How does a small helical protein grip a surface where greasy and charged side chains lie side by side? That is the problem posed by the strands and loops of this target, a LytTr DNA-binding domain protein from Christensenella. Every structure and effect on binding described here comes from computation, not experiment.

Target sequence: MKVTLDIDPACPQDEIVIRCAEMNDDLLKIISLANSSQRKVVGSLGRQTFLLEPGSVYYFESVDDRIFVYTEDKVYDCALRLYEIEEKFQGTNFLRVNKSTIINLAKVRALNPILNGKIEVELENGEKQIISRQYAPLLKEKLGLGR

Starting minibinder: GDEDGDESPEEKDEERQLAVKRFTRKAGKAEAEAKRLMKQNDLAKTSAALQNAKRNLFLVKNAKLTPEEEAELAGKFEDLIARLQAKVDELKAQ

In silico complex, binder last:
């Protein structure tokens, strides 16, 4: 990998330019690190890479040791692990809600307490997710519901 | 903690039913999009829809559904994949 530095006092903001024949996982990790201050979500679909606005993301899910990002109409692959997503988006509306799922609290439309201390949340797209007993108190705290 | 490791049969059934509803909605949305794409000549959008259908097929097969539920939902995504692939091939031939 060739790395070139161009230090220019007249540069209005820092930039990284990636030139490659094909996108790969190593480059996707570099992109994820470079956008940490902007907190964009990096997803891929086939060979295409997308920089997703956090507000467009409904949830992340781990399925068979692969991480997926869900928007209104699309499912993308994500190179980050759930714990890395938690770290990157600490202090945001993204919250781990069970062993396999991180939801965007900004997309929660309704809450319904259910048996065994769990909570069913309904997202703005009509999808429902189960908040495990372990995570229910943190969910309530983040939403200001207290207890 | 300890609570998450001990799911009752009722909890597993409820989570399964939610997954069925989720995939049914996604299949319906994908079907509507596919119908629009068949009337267009947009290789990029058609290719993206094809890849998204393939991901949903993978997710259906890993959602711990009943064999009957899995077969029905997988069938919907397999049909979408076949039609979208044919459209991609048609557009590439132009």
């Amino acid at each position: 990998m060739k790395v070139t530095l161009d230090i220019d006092p007249a540069c209005p903001q820092d930039e990284i330019v990636i030139r490659c024949a094909e996108m790969n996982d190593d480059l996707l990790k570099i992109i994820s690190l470079a956008n940490s201050s902007q907190r964009k979500v990096v997803g891929s679909l086939g060979r295409q890479t997308f920089l997703l606005e956090p507000g467009s993301v409904y949830y992340f899910e781990s399925v068979d040791d692969r991480i997926f990002v869900y928007t209104e109409d699309k499912v993308y692959d994500c190179a980050l692990r759930l714990y890395e997503i938690e770290e990157k988006f600490q202090g945001t509306n993204f919250l781990r809600v069970n062993k396999s799922t991180i939801i965007n609290l900004a997309k929660v439309r309704a809450l319904n307490p259910i048996l065994n201390g769990k909570i069913e949340v309904e997202l703005e797209n009509g999808e429902k997710q189960i908040i495990s007993r372990q995570y229910a108190p943190l969910l309530k705290e983040k939403l200001g519901l207290g207890r | 903690g300890d609570e998450d490791g001990d799911e009752s049969p009722e909890e597993k059934d409820e989570e399964r039913q939610l997954a069925v509803k989720r995939f049914t909605r996604k299949a319906g949305k994908a079907e509507a999009e596919a119908k629009r794409l068949m009337k267009q000549n947009d290789l990029a959008k058609t290719s993206a829809a094809l890849q998204n259908a393939k991901r949903n097929l993978f997710l259906v097969k890993n959602a711990k559904l009943t064999p009957e539920e899995e077969a029905e939902l997988a069938g919907k995504f397999e049909d979408l994949i076949a039609r979208l692939q044919a459209k991609v091939d048609e557009l590439k031939a132009q």

Each mutant is made from, and compared with, the template, meaning the best design so far. Residues belong to the binder unless marked as the target's.

Q: Is predicted binding better with glutamate in place of Asp4, a loop residue that grazes target Lys99?

A: Not better; about unchanged, so the template stays. Glu4 brushes target Gln134 instead, and such glancing contacts probably count for little.

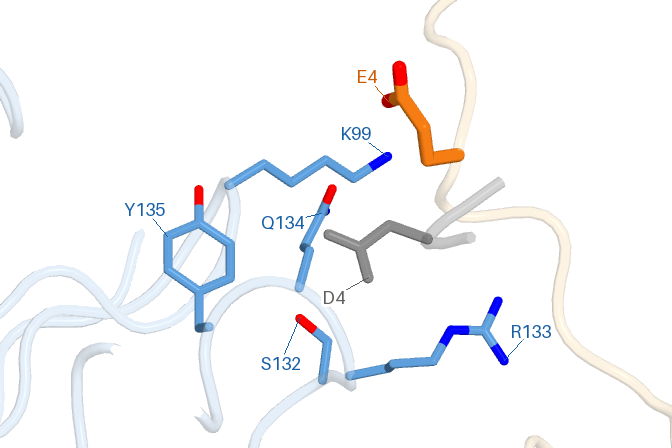
Glutamate (orange) in place of Asp4 (gray), with target residues including Lys99 and Gln134 in blue. The close-ups each come from a single predicted structure, whose polar contacts are dashed; the discussion ignores those that don't recur across predictions.

Q: Asn52, in helix 2, rests on target Lys74 and hydrogen-bonds to the backbone of target Val75. Could aspartate in its place give a tighter hold?

A: No, a looser hold is predicted, and no reliable bound structure emerges. Aspartate is similar in size but charged and unable to donate a hydrogen bond, which suggests that the amide matters.

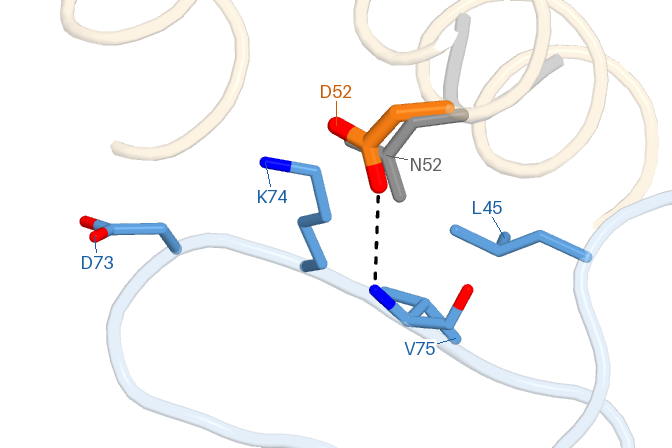
Aspartate in place of Asn52, with target Lys74 and Val75.

Q: Loop residue Glu7 grazes target Lys118, Glu11 in helix 1 bonds with target Asn116 and Lys118, and Leu59 in helix 2 nestles among target Val63, Phe68, Tyr70 and Val75. Would a mutant with lysine in place of Glu7, alanine of Glu11, aspartate of Asn52 and phenylalanine of Leu59 be preferred?

A: No, the template is predicted to bind better. The mutant cannot be placed with confidence; Asp52, already harmful alone, may be enough to explain that.

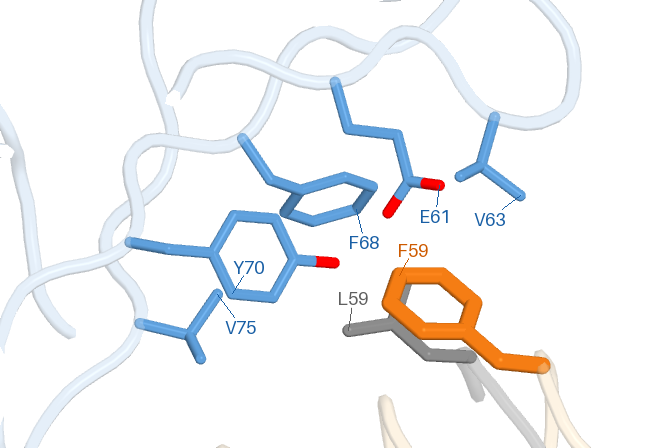
Phenylalanine in place of Leu59, with target Val63, Phe68 and Tyr70.

Q: Arg55, in helix 2, lies against target Leu45 and forms a salt bridge with target Asp77. True or false: isoleucine in its place weakens predicted binding.

A: False; modelled binding is far tighter, and this mutant becomes the template. Ile55 meets target Phe68, Val75 and Tyr76, while the Ala44 backbone gains a hydrogen bond to target Gln48. Covering that nonpolar patch is probably worth more than the salt bridge.

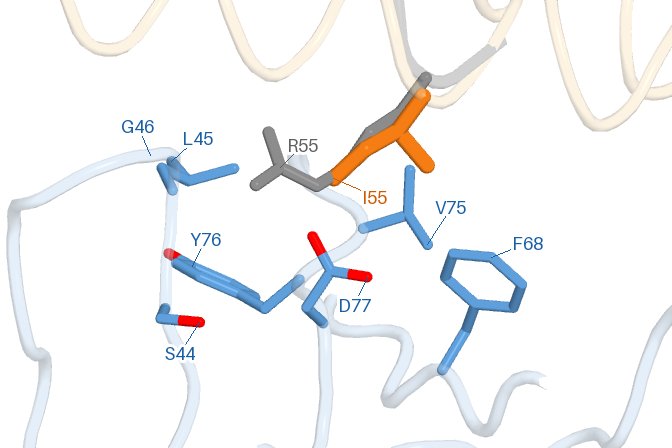
Isoleucine in place of Arg55, with target Phe68, Val75, Tyr76 and Asp77.

Q: Loop residue Glu3 has no steady partner. In helix 1, Glu14 sits near target Glu120, and Lys29 pairs with target Glu72 and Asp73; in helix 2, Gln51 touches target Leu45 and Gly46. Is binding better with aspartate in place of Glu3, leucine of Glu14, phenylalanine of Lys29 and glutamate of Gln51?

A: Better, yes, by prediction, and all four enter the template. Leu14 reaches target Ile130, Phe29 leans on target Asp73, Glu51 keeps the same neighbors and Asp3 stays free. Relieving charge repulsion at position 14 may help, but no substitution is isolated.

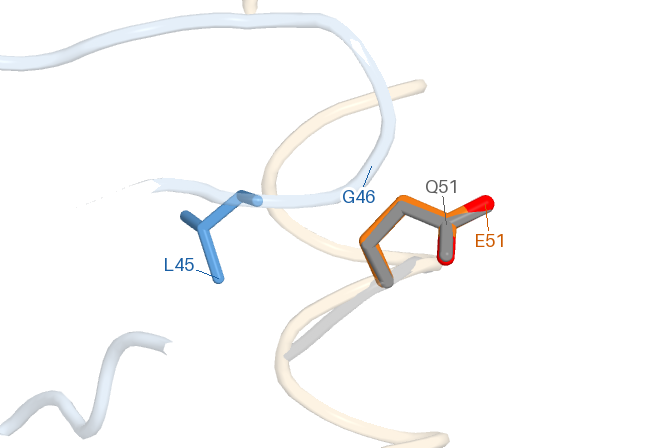
Glutamate in place of Gln51, with target Leu45 and Gly46.

Q: In helix 1, Arg22 touches target Glu127 and bonds to the target's Lys128 backbone, while Glu33 pairs with target Lys74. Could histidine in place of Arg22 and glutamine of Glu33, plus threonine and tryptophan in place of the hydrogen-bonding Ala44 and Asn52, tighten the hold?

A: No, the computed hold is far looser, with no dependable pose. Bulky tryptophan may fit poorly at position 52, though any of the four could contribute.

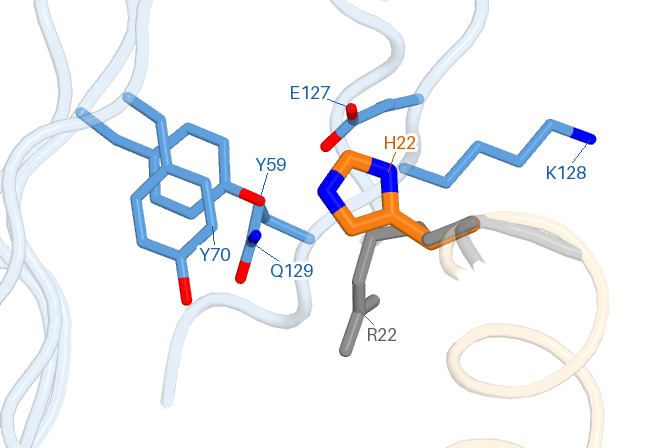
Histidine in place of Arg22, overlaid on the template's pose, with target Glu127 and Lys128.

Q: Glu11 and Glu33 pair with target lysines, Ile55 covers the nonpolar patch, and Phe58 in helix 2 lies on target Arg66 and Phe68. Would glutamine in place of both glutamates, methionine of Ile55 and tryptophan of Phe58 be preferred?

A: No, predicted binding favors the template. Met55 and Trp58 touch more of the target, but both salt bridges disappear, as does the Ala44 hydrogen bond. The wider contact apparently fails to compensate.

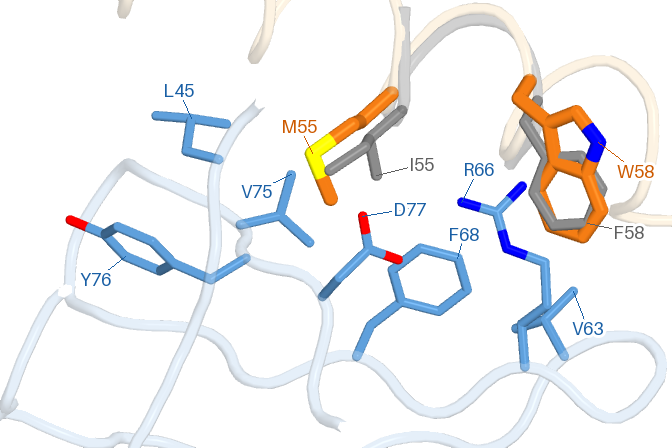
Methionine and tryptophan in place of Ile55 and Phe58, with target Arg66, Phe68 and Val75.

Q: Leu18 in helix 1 touches target Lys128 and Ile130, Glu51 touches target Leu45 and Gly46, and Leu84 in helix 3 has no steady target partner. True or false: phenylalanine in place of Leu18, glutamine of Glu51 and methionine of both Phe58 and Leu84 weaken binding.

A: False; predicted binding is roughly equal, and the template stays. Phe18 adds contact with target Glu120, while Met58 loses target Arg66. A gain and a loss may cancel.

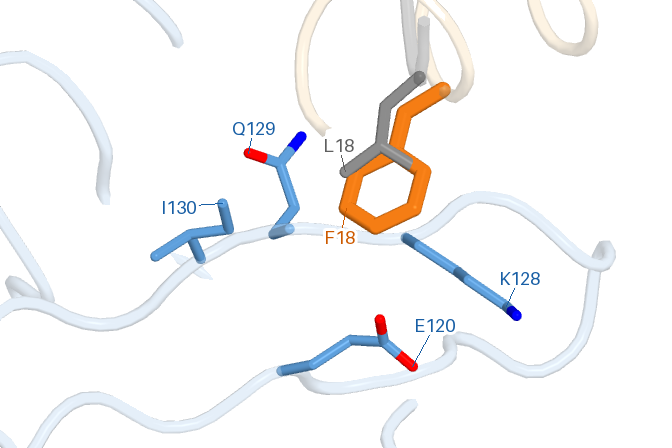
Phenylalanine in place of Leu18, with target Glu120, Lys128 and Ile130.

Q: Leu14 touches target Ile130, and Lys26 in helix 1 lies on target Tyr70 and pairs with target Glu127. Is binding better with phenylalanine in place of Leu14, glutamate of Lys26, valine of Asn52 and alanine of Phe58?

A: No, it is predicted to be far worse, and the binder's placement becomes uncertain. Reversing a charge beside a target acid, removing the amide and shrinking position 58 are all plausible causes.

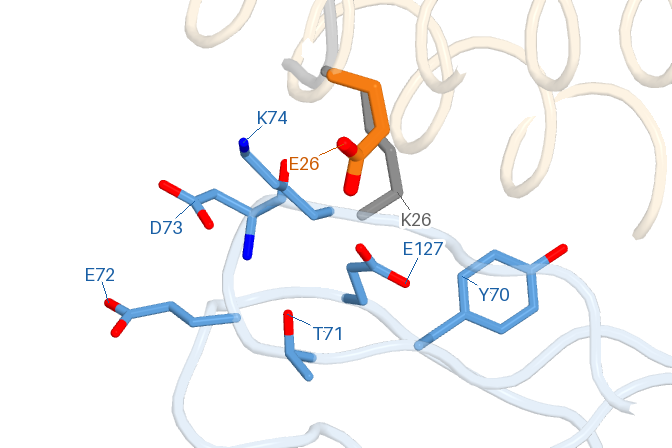
Glutamate in place of Lys26, overlaid on the template's pose, with target Tyr70 and Glu127.

Q: Phe29 touches target Asp73. In helix 2, Ser47 grazes target Gln48, and Ala48 grazes target Leu45, Gln48 and Phe50. Could histidine in place of Phe29, arginine of Ser47, valine of Ala48 and phenylalanine of Leu59 strengthen the hold?

A: No, a much looser hold is expected. His29 and Arg47 find no steady partners, Val48 meets target Leu45 and Lys74, and Phe59 keeps leucine's neighbors. Glu11, Leu14 and Leu18 each lose packing, perhaps because added bulk shifts the binder.

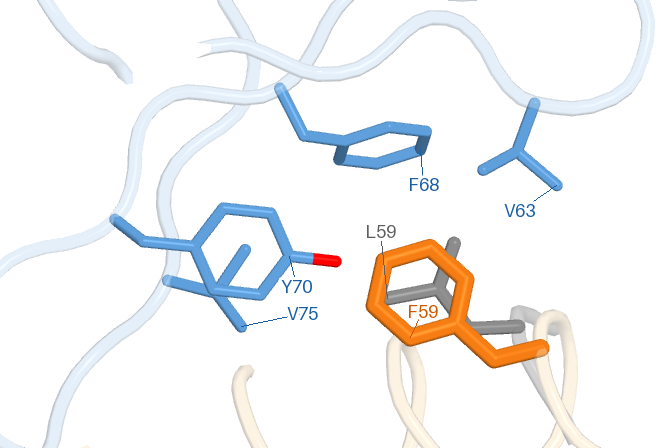
Phenylalanine in place of Leu59, with target Phe68, Tyr70 and Val75.

Q: Leu14, Leu18 and Arg22 line the target strand carrying Glu127, Lys128 and Ile130, while Ala44 bonds to target Gln48. Would alanine in place of Leu14, serine of Leu18, tyrosine of Arg22 and histidine of Ala44 be preferred?

A: No, the template is computed to bind far better. No convincing complex forms, possibly because trimming both leucines uncovers target Ile130, though the other substitutions could share the blame.

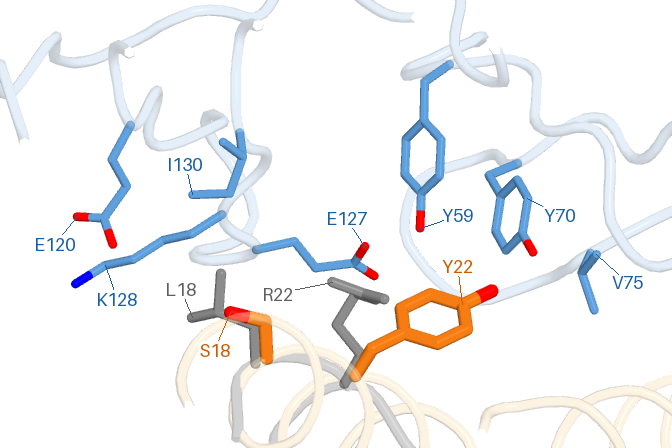
Tyrosine and serine in place of Arg22 and Leu18, overlaid on the template's pose, with target Glu127, Lys128 and Ile130.

Q: True or false: serine in place of Phe58, whose ring lies on target Arg66 and Phe68, makes binding less tight.

A: True, predicted binding weakens. Ser58 only skims target Arg66, and is probably too small and polar to cover target Phe68.

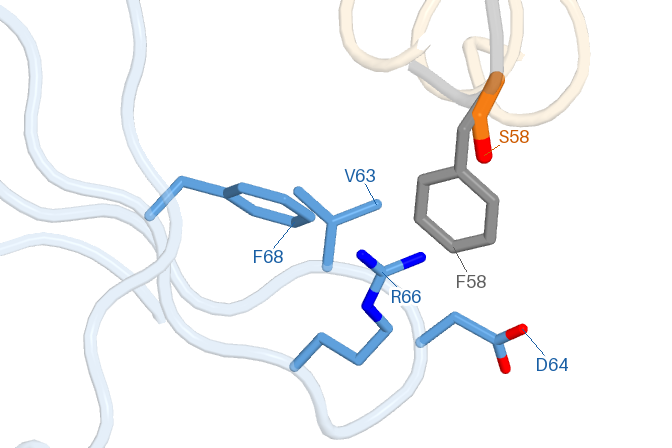
Serine in place of Phe58, with target Arg66 and Phe68.

Q: Is binding better with just phenylalanine in place of Leu18, which touches target Lys128 and Ile130?

A: Better, yes, in the prediction, and Phe18 joins the template. The ring keeps both contacts and reaches target Glu120, while Arg22 trades its backbone bond for bonds with target Tyr59 and Glu127. Broader coverage likely helps, and the accompanying substitutions presumably masked this benefit earlier.

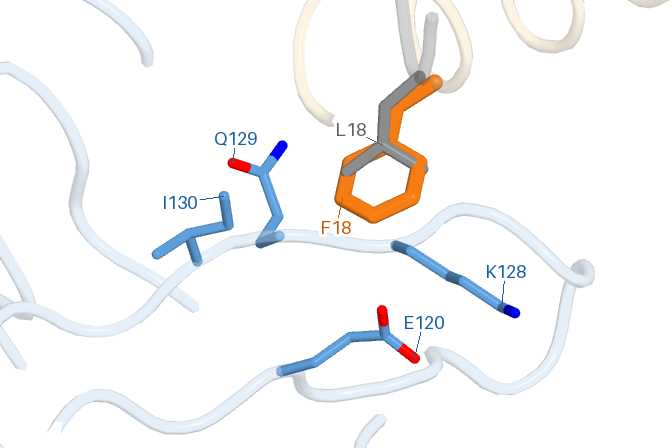
Phenylalanine in place of Leu18, with target Glu120, Lys128 and Ile130.

Q: Asp4 now rests on target Ser132. Could glutamate in its place give this template a tighter hold?

A: No, the modelled hold stays similar, and Asp4 remains. Glu4 touches target Asn98 and hydrogen-bonds to target Ser132 and the target's Lys99 backbone. These contacts do not explain the flat result.

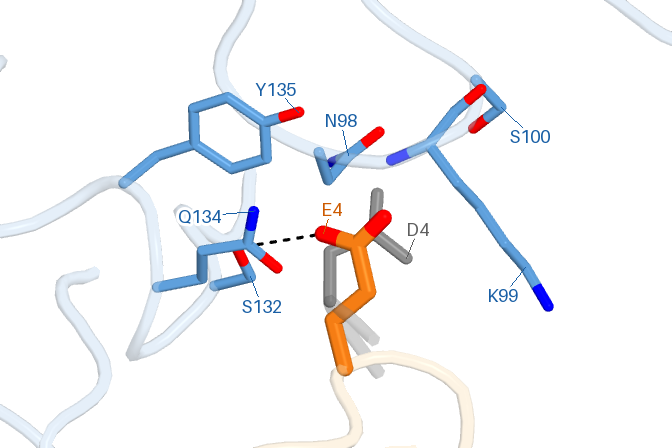
Glutamate in place of Asp4, with target Asn98, Lys99 and Ser132.

Q: Leu59 sits among target Val63, Phe68, Tyr70 and Val75. Would phenylalanine in its place, alone, be preferred?

A: No, the template's predicted binding is far better. Phe59 touches the same residues, but Lys26 loses target Val75 and Asn62 loses target Val63. The rigid ring may be too bulky for this hollow.

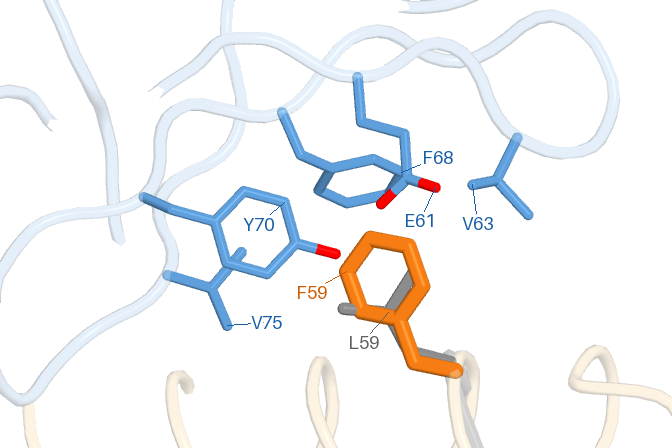
Phenylalanine in place of Leu59, with target Val63, Phe68, Tyr70 and Val75.

Q: Asp3 grazes target Lys99, Arg22 bonds with target Tyr59 and Glu127, and Glu51 and Asn52 both touch target Leu45. True or false: arginine in place of Asp3 and Glu51, tryptophan of Arg22 and isoleucine of Asn52 weaken binding.

A: True, computed binding is far weaker, without a trustworthy pose. Losing the polar bonds at positions 22 and 52 is a plausible cause.

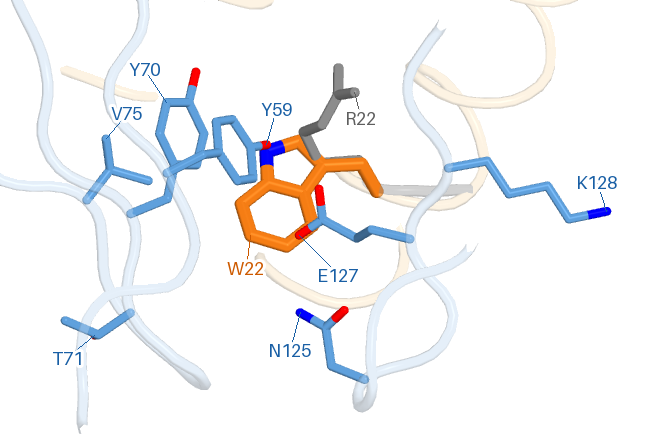
Tryptophan in place of Arg22, overlaid on the template's pose, with target Tyr59 and Glu127.

Q: In helix 1, Glu10 has no steady partner, while Glu11, Arg22 and Glu33 pair with target Lys118, Glu127 and Lys74, respectively. Is binding better with tryptophan in place of Glu10, aspartate of Arg22 and glutamine of both Glu11 and Glu33?

A: No, it is expected to be far worse, and the bound arrangement is uncertain. The substitutions probably break those salt bridges, and Asp22 may repel target Glu127.

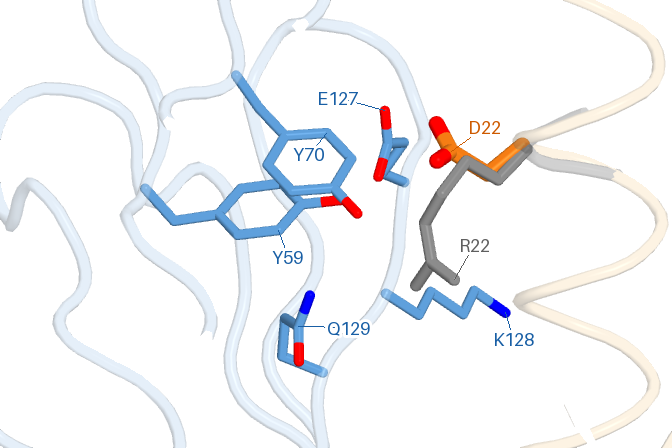
Aspartate in place of Arg22, overlaid on the template's pose, with target Tyr59 and Glu127.

The best design carries Asp3, Leu14, Phe18, Phe29, Glu51 and Ile55. Its interface is confidently modelled, and it is predicted to bind far better than the start.

Final sequence: GDDDGDESPEEKDLERQFAVKRFTRKAGFAEAEAKRLMKQNDLAKTSAALENAKINLFLVKNAKLTPEEEAELAGKFEDLIARLQAKVDELKAQ

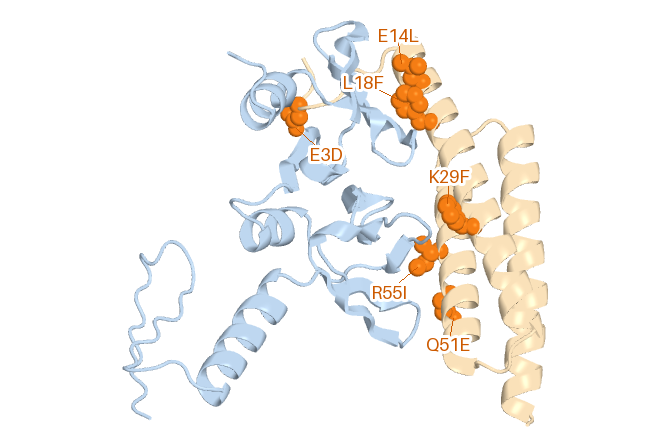
The final complex, with the target pale blue, the binder pale orange and substituted side chains as orange spheres.

The predictions favor a nonpolar helix 2 face fitted around target Phe68 and Val75: isoleucine at 55, phenylalanine at 58 and leucine at 59. Beside it they favor the neutral amide of Asn52 and, on helix 1, phenylalanine at 18 over target Glu120, Lys128 and Ile130. Complementary charges at Glu11, Arg22 and Glu33 also seem worth keeping, although these change only in combination with other substitutions.

They disfavor arginine at 55, serine at 58, phenylalanine at 59 and aspartate at 52, and give no reward for extra loop contacts at position 4. Fit appears to matter more than size: the same change from leucine to phenylalanine improves predicted binding at 18 and greatly weakens it at 59.